# Mutational analysis of a nanobody designed against a DUF2299 protein

The target was a DUF2299 domain-containing protein from *Methanobrevibacter*.

Target sequence: MAVIDEEQVREWLMEEDMIREKIYDENANFHYIINFPNNNAMDVIQPRTKEDVLLIGCATEVSQVEQDMIKNTDKAINQEFIWNVRFALNEMLLDFELEHPDDQLKRFIITEDIFSDGLTKHVLVKSIKKVFKAKLQCIWLLGKTYGTVQMKKE

Starting nanobody, numbered sequentially: QVQLVESGGGLVQAGGSLRLSCAASGRTSSINGMGWFRQAQGKEREFVATIRFSDGSRYYTNSVKGRFTISRDDATNTVYLQMNSLKPEDTAIYYCAAVNKDFRLSPFRPEDADYWGQGTQVTVSS

Computed backbone of the complex, before any changes:
């Protein structure tokens, strides 16, 4: 018997009307793409290499418009922004990966592991919401820093 | 500007095999993923298989699991779809697509594609 019950996870996701599709992922025993909220895509994955873990994930690429703003902004401001993202995600106790060559954020991935001995519908749904809220936090920090930031004179 | 050219389609009997090719040309350094989508008569375009360039992750629609394999020639930004054990239900126009963004964790959707090929017909007879 599998440590994590795919049918149970599928049923919980169906009850919340979250399933967009099941796909074949060579790195996973099962992989669901979900909608939460509305049309925002997230992933619920059982990795082959971690049999007792259900992975909740969200990956976001910074838009070209935002990348252009970052490119035209002082490096010190970009460095401070990267640290603000790190602190925000770390305070939420989430795993993350930031791609930021030359201190220019290009992409961020946010994940949370749910271990099999703590897997319930409550924990699953809370993890999905938490990972989405972390995505929102990063988007808001991005907009605050580059959408409304004015250069200050000393 | 990127151009995608598909080849390798045709008529084949059920149980047979075909290999589709998609060659990308132009400003291909901006591409971070490529894949195959198909559209049967009277249906919407559906995801078949994609490959992510940054780490080689491959994704497939569940109905082609174990029968289709996507692969990439790293040197040329050419992707292939090896289609084995073909069924009449696989009959469709197959389109190559490419994206500039790096879609991690899941395949890109038709709405996300930045570039499309013109398509190649695959017909599987019983």
């Amino acid at each position: 018997m599998a440590v994590i019950d795919e049918e149970q996870v599928r049923e919980w996701l169906m009850e919340e009307d979250m399933i967009r599709e099941k796909i074949y992922d060579e790195n996973a025993n099962f992989h669901y793409i979900i909608n939460f909220p509305n049309n925002n895509a997230m992933d619920v994955i059982q990795p082959r290499t971690k049999e007792d873990v259900l992975l909740i994930g969200c990956a976001t690429e910074v838009s070209q418009v935002e990348q252009d703003m970052i490119k035209n902004t002082d490096k010190a401001i970009n460095q401070e922004f990267i640290w603000n993202v790190r602190f925000a995600l770390n305070e939420m106790l989430l795993d993350f990966e930031l791609e930021h060559p030359d201190d220019q954020l290009k992409r961020f991935i946010i994940t949370e592991d749910i271990f099999s001995d703590g897997l319930t519908k409550h924990v699953l749904v809370k993890s999905i919401k938490k990972v989405f809220k972390a995505k929102l936090q990063c988007i808001w920090l991005l907009g605050k820093t580059y959408g409304t930031v004015q250069m200050k004179k000393e | 500007q990127v151009q995608l050219v598909e080849s390798g389609g045709g008529l084949v009997q059920a149980g047979g095999s075909l290999r589709l090719s998609c060659a990308a040309s132009g400003r291909t350094s901006s591409i971070n993923g490529m894949g195959w989508f198909r559209q049967a008569q009277g249906k919407e375009r559906e995801f078949v298989a994609t490959i992510r360039f940054s780490d080689g992750s491959r994704y497939y629609t569940n109905s082609v699991k174990g029968r289709f394999t996507i692969s990439r020639d790293d040197a040329t930004n050419t992707v292939y779809l090896q289609m084995n054990s073909l069924k009449p239900e696989d009959t469709a126009i197959y389109y190559c697509a490419a994206v500039n963004k790096d879609f991690r964790l899941s395949p890109f959707r038709p709405e996300d594609a930045d570039y499309w090929g013109q398509g190649t017909q695959v017909t599987v007879s019983s």

All structures and effects described here were predicted, and none rests on a binding measurement.

## 1. D102N+D112E

The first variant altered two CDR3 aspartates of the starting design, the initial template. D102 formed a backbone hydrogen bond with target E61, while D112 had no consistent partner. Against the template, the variant probably bound more weakly in the prediction, and it was set aside. N102 only grazed target E99 and R107, E112 found no partner, and binder P107 lost contact with target I33. The missing hydrogen bond may have contributed.

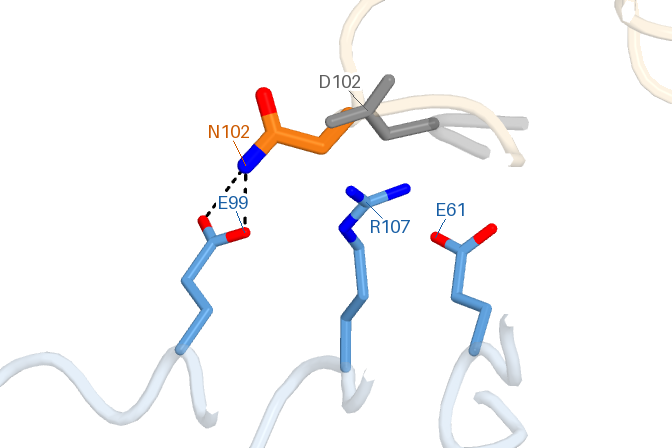
D102N near target E61, E99 and R107, with the old side chain gray, the new one orange and target residues blue. These views use one predicted model apiece and draw its polar contacts as dashes; some don't hold up in repeat predictions, and the text doesn't count them.

## 2. S57T+D112E

S57, in CDR2, lay at the edge of target loop residue N27, and D112 made no lasting contact. For this variant, binding was expected to be stronger than the template's, and both mutations were carried forward. T57 hydrogen-bonded to target N27, whereas E112 remained unengaged. Better contact with the loop was the likelier explanation, although neither mutation was tested alone.

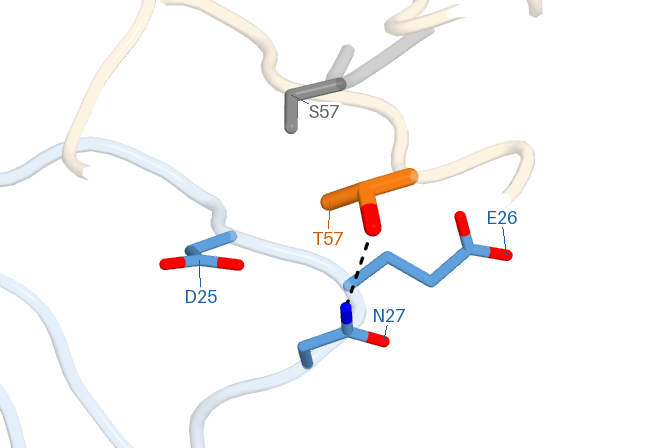
S57T beside target D25, E26 and N27.

## 3. K101R+D102E

In the template's CDR3, K101 lay against target E61 and R107, forming a salt bridge with the former, while D102 brushed target R107. Carrying K101R+D102E, the nanobody was predicted to be a stronger binder, and it became the template. R101 kept the same partners, though its charge now approached that of target R107, and E102 still made only marginal contact. These contacts did not explain the gain.

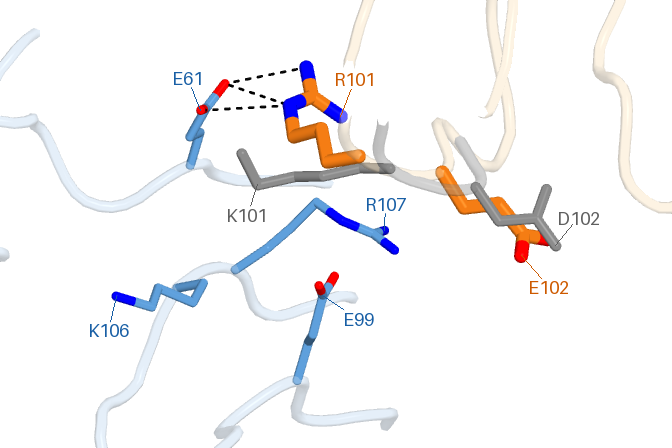
K101R+D102E with target E61, E99, K106 and R107.

## 4. L105D+P107A

CDR3 residue L105 rested on the target's strands, among D43, I45, G57, C58, I109 and T111, and binder P107 met target I23. Once L105D+P107A was made, the modelled interaction was severely undermined, and the template was retained. The variant could not be placed reliably. A carboxylate would be costly to bury on this largely nonpolar patch beside target D43, and removing proline may also have loosened the loop.

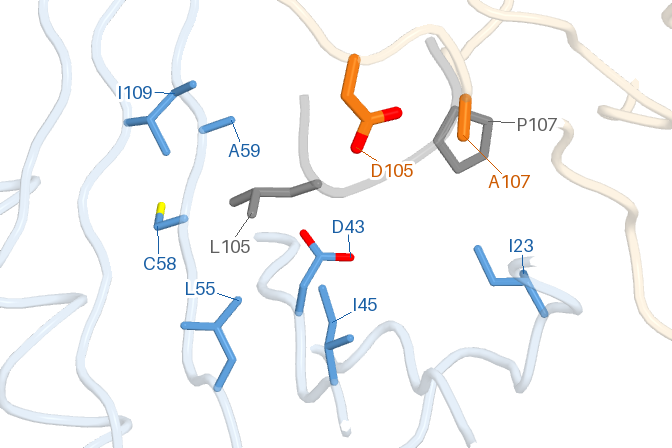
L105D+P107A, overlaid on the template's pose, with target I23, D43, I45, L55, C58, A59 and I109.

## 5. D55G+E102P

D55 in CDR2 and E102 in CDR3 made glancing contacts with target N27 and R107, respectively. Relative to the template, the variant bound far more weakly in the prediction and was discarded. No dependable binding geometry emerged. Since neither original residue made much contact, the cause may have been conformational: glycine frees a backbone, whereas proline restricts it and removes an amide hydrogen.

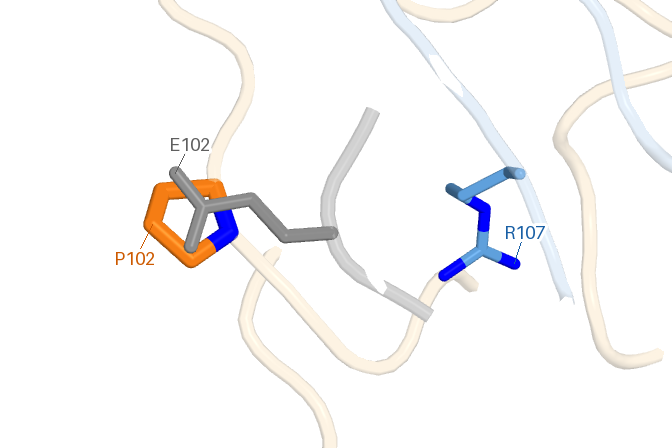
E102P near target R107.

## 6. L105I+S106L

L105 occupied the patch around target I45 and I109, and its neighbor S106 lightly touched target H31 and D43. For this pair, expected binding fell far below that of the template, which was kept. The position of the nanobody became uncertain. Isoleucine preserves hydrophobicity but branches closer to the backbone, and leucine is much bulkier than serine, so either could have spoiled the fit.

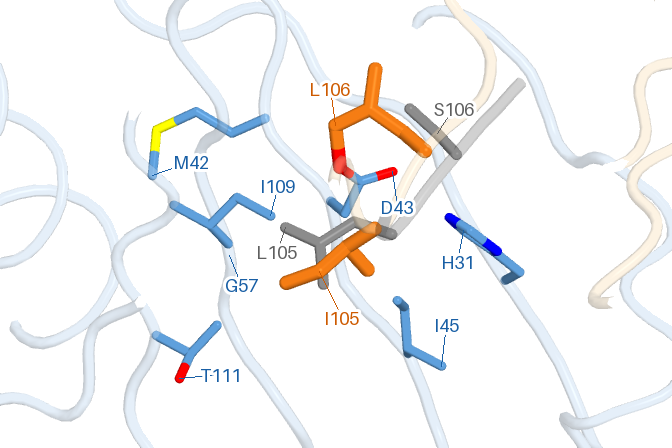
L105I+S106L among target H31, M42, D43, I45, G57, I109 and T111.

## 7. Y59K+S106Y

Y59 in CDR2 leaned against target D25, while S106 sat close to target H31 and D43. With Y59K+S106Y, the nanobody was predicted to be a much weaker binder, and neither mutation was adopted. The model did not settle on a credible complex. Lysine might have paired with the target aspartate, but it lacks tyrosine's flat surface, and a ring at binder position 106 may have been too large.

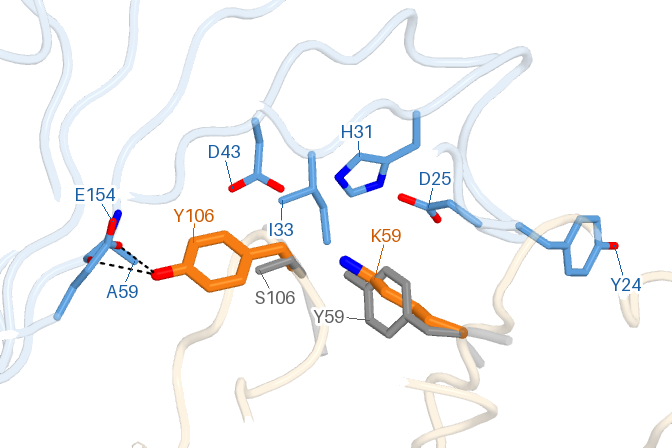
Y59K+S106Y with target Y24, D25, H31, I33, D43, A59 and E154.

## 8. R58I+S106K

R58 in CDR2 held target E26 through backbone hydrogen bonding, side-chain packing and a salt bridge; S106 remained at the margin of target H31 and D43. These mutations greatly weakened the computed interaction, leaving the template unchanged. No reliable arrangement was obtained. Isoleucine cannot form the salt bridge, but a long lysine at binder position 106 could equally have been responsible.

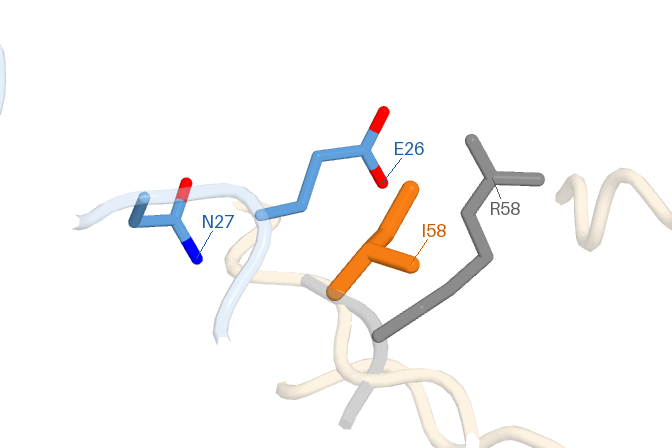
R58I beside target E26 and N27.

## 9. R109F+E112Y

Both CDR3 residues faced like charges: R109 lay near target R20, and E112 now lay near target E61. Compared with the template, the variant was predicted to bind far more weakly and was dropped. F109 contacted target I33, Y112 hydrogen-bonded to the backbone of target K153, and framework T61 gained a hydrogen bond to target E21. These apparently favorable contacts did not account for the loss.

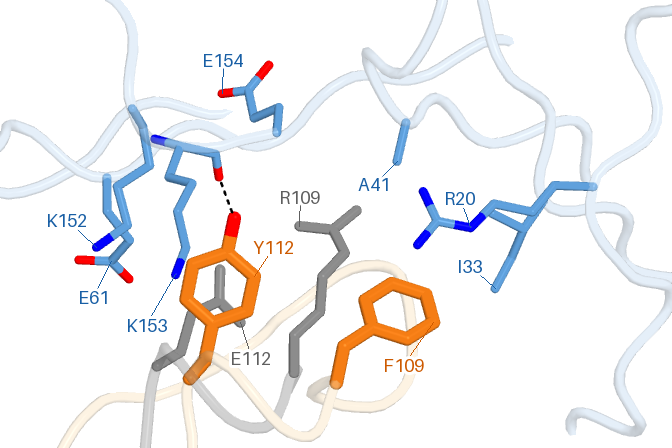
R109F+E112Y with target R20, I33, A41, E61, K152, K153 and E154.

## 10. R104K+E112Y

R104 in CDR3 formed a salt bridge with target E97 and lay against target I109, while E112 faced the like charge of target E61. Here the expected binding was stronger than the template's, and the variant replaced it. K104 preserved both interactions, and Y112 rested against target E61. Exchanging repulsion for aromatic contact plausibly helped, although lysine may also have contributed. The result pointed to R109F as the likelier liability in variant 9.

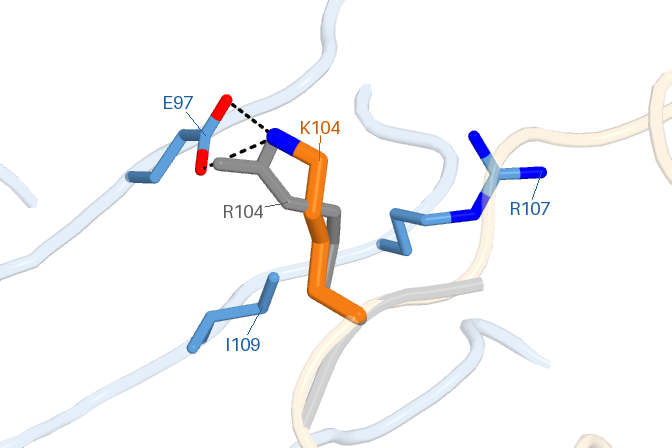
R104K with target E97, R107 and I109.

## 11. E102Y+S106L

In the new template, E102 made a backbone hydrogen bond with target R107, and S106 still skirted target H31 and D43. Carrying both mutations, the nanobody was a far weaker binder in the model and was not pursued. Its placement was unresolved. The recurrence of S106L from variant 6 suggested crowding beside binder L105, but removing an acid near target R107 could also have mattered.

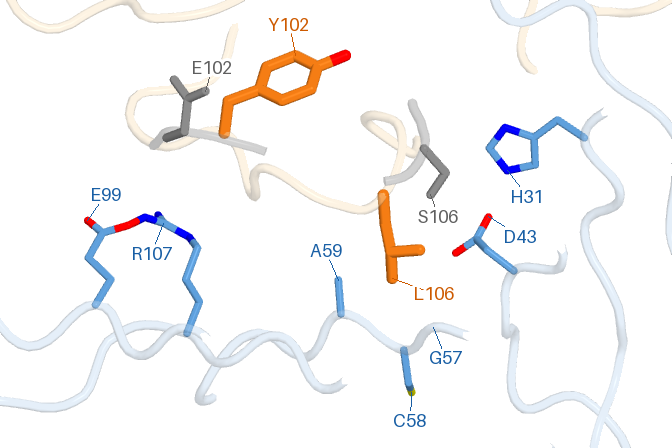
E102Y+S106L, overlaid on the template's pose, with target H31, D43, G57, C58, A59, E99 and R107.

## 12. R58H+Y59S

These adjacent CDR2 residues gripped target E26 and D25, respectively. Once both were replaced, the predicted interaction was sharply undermined, and the template stood. The variant had no well-defined docking position. Histidine is shorter than arginine and mostly neutral, and serine offers little packing surface, so the hold on this stretch of the target may have failed at either position.

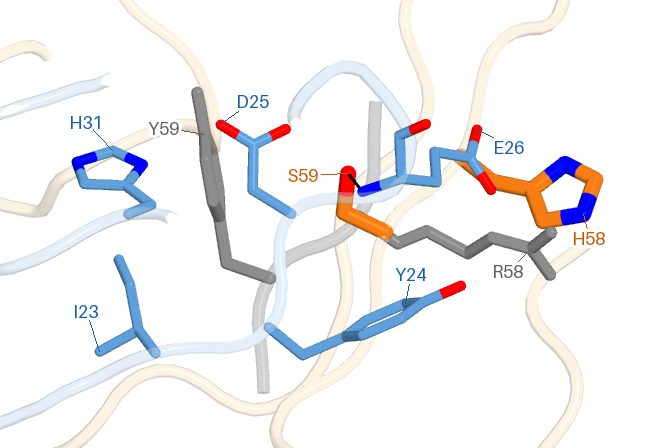
R58H+Y59S along target I23, Y24, D25, E26 and H31.

## 13. G56L+E102M

G56 in CDR2 just reached target E26, and E102 had its backbone hydrogen bond with target R107. Set against the template, the variant bound much more weakly in the prediction and was rejected. The nanobody shifted: L56 still grazed target E26, M102 had no stable partner, and T57 pressed against target N27. R101 left target E61 for E97 and E99, while K104 lost target E97 and I109. Either mutation could have caused this rearrangement, which apparently cost more than it gained.

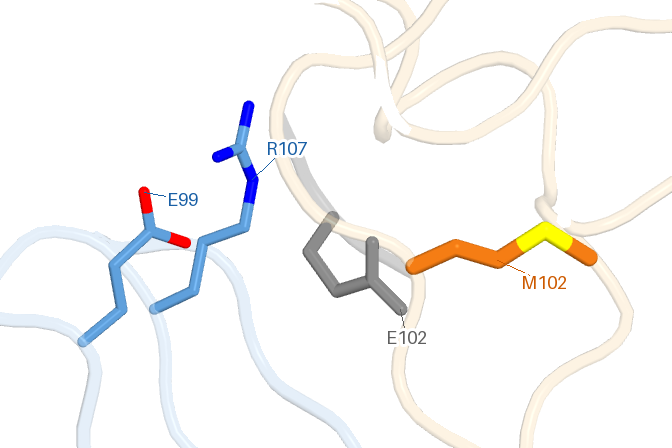
E102M near target E99 and R107.

## 14. L105F+S106R

L105 covered target I45, G57, C58, I109 and T111, with S106 close to target H31 and D43. For this variant, binding was expected to be far weaker, so the template was kept. F105 lost target C58 but reached target L55 and made a backbone hydrogen bond with target H31. R106 contacted target I33 and A41 and formed a salt bridge with target D43. The added contacts did not explain the decline, though the larger side chains may have strained the loop.

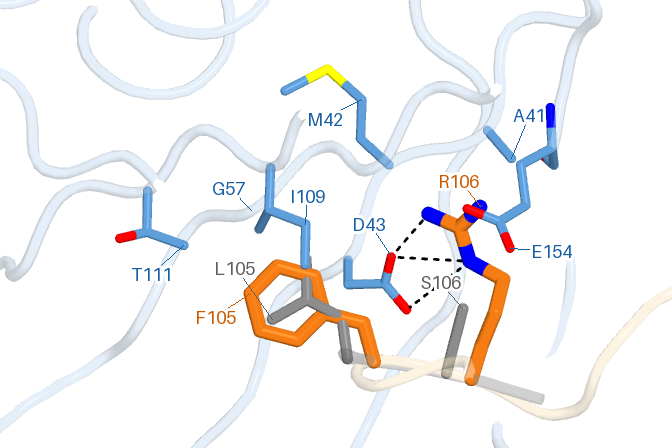
L105F+S106R with target A41, M42, D43, G57, I109, T111 and E154.

## 15. T57S+L105F

T57 hydrogen-bonded to target N27, and L105 sat on its usual nonpolar patch. With T57S+L105F, the nanobody was predicted to be a much weaker binder than the template and was not taken forward. S57 kept the hydrogen bond, which therefore did not require threonine. F105 met target D43 and again lost target C58. Together with variant 14, this suggested that phenylalanine fitted poorly, although it was never tested alone.

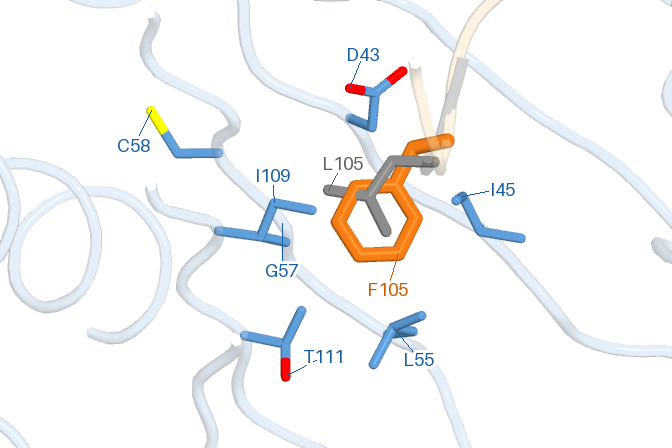
L105F among target D43, I45, L55, G57, C58, I109 and T111.

## 16. K104V+L105K

K104 paired with target E97 and touched target I109, while L105 lay between target I45, I109 and their neighbors. After these mutations, the modelled interaction was heavily undermined, and the template was retained. No trustworthy complex was produced. Valine could not maintain the salt bridge, and lysine would bring a charge onto a mostly nonpolar surface; both effects may have contributed.

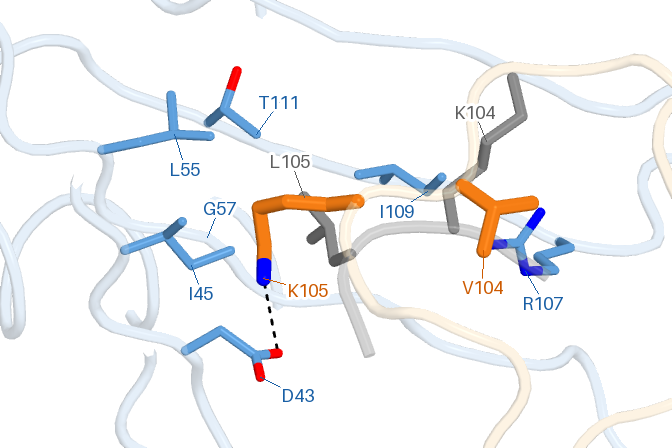
K104V+L105K with target D43, I45, L55, G57, R107, I109 and T111.

## The final design and the target's preferences

Variant 10 was the best design overall, differing from the start by S57T+K101R+D102E+R104K+D112Y. It was predicted to bind far better than the starting nanobody, with a confidently modelled interface.

Final sequence: QVQLVESGGGLVQAGGSLRLSCAASGRTSSINGMGWFRQAQGKEREFVATIRFSDGTRYYTNSVKGRFTISRDDATNTVYLQMNSLKPEDTAIYYCAAVNREFKLSPFRPEYADYWGQGTQVTVSS

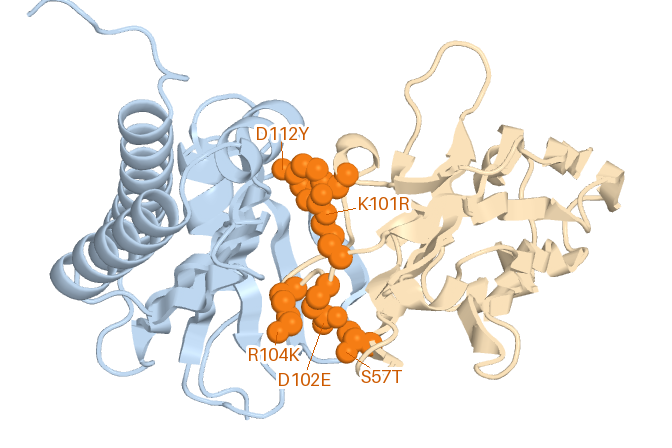
The final complex, with the target pale blue, the nanobody pale orange and side chains that differ from the start as orange spheres.

Because mutations were made in pairs, preferences at individual positions remained inferences. In CDR3, the predictions favored leucine at 105 on the target's strand surface around I45 and I109, followed by a small serine and by P107 against target I23. Around this core they favored positive residues at 101 and 104 for target E61 and E97, glutamate at 102 near target R107, and tyrosine at 112 against target E61.

In CDR2, they favored a hydroxyl at 57 for target N27, preferably from threonine, arginine at 58 for target E26, and tyrosine at 59 against target D25. The unmutated framework completed the interface: F47 met target I23, N62 met target K22, and Y60 and K65 met target Y24, with Y60 also pairing through its backbone.

The predictions disfavored variants that replaced L105, enlarged S106, altered R58 or Y59, removed the acid at binder position 102, or exchanged R109 for phenylalanine. Overall, they favored modest changes around an intact leucine contact, with the salt bridges to the target's glutamates preserved.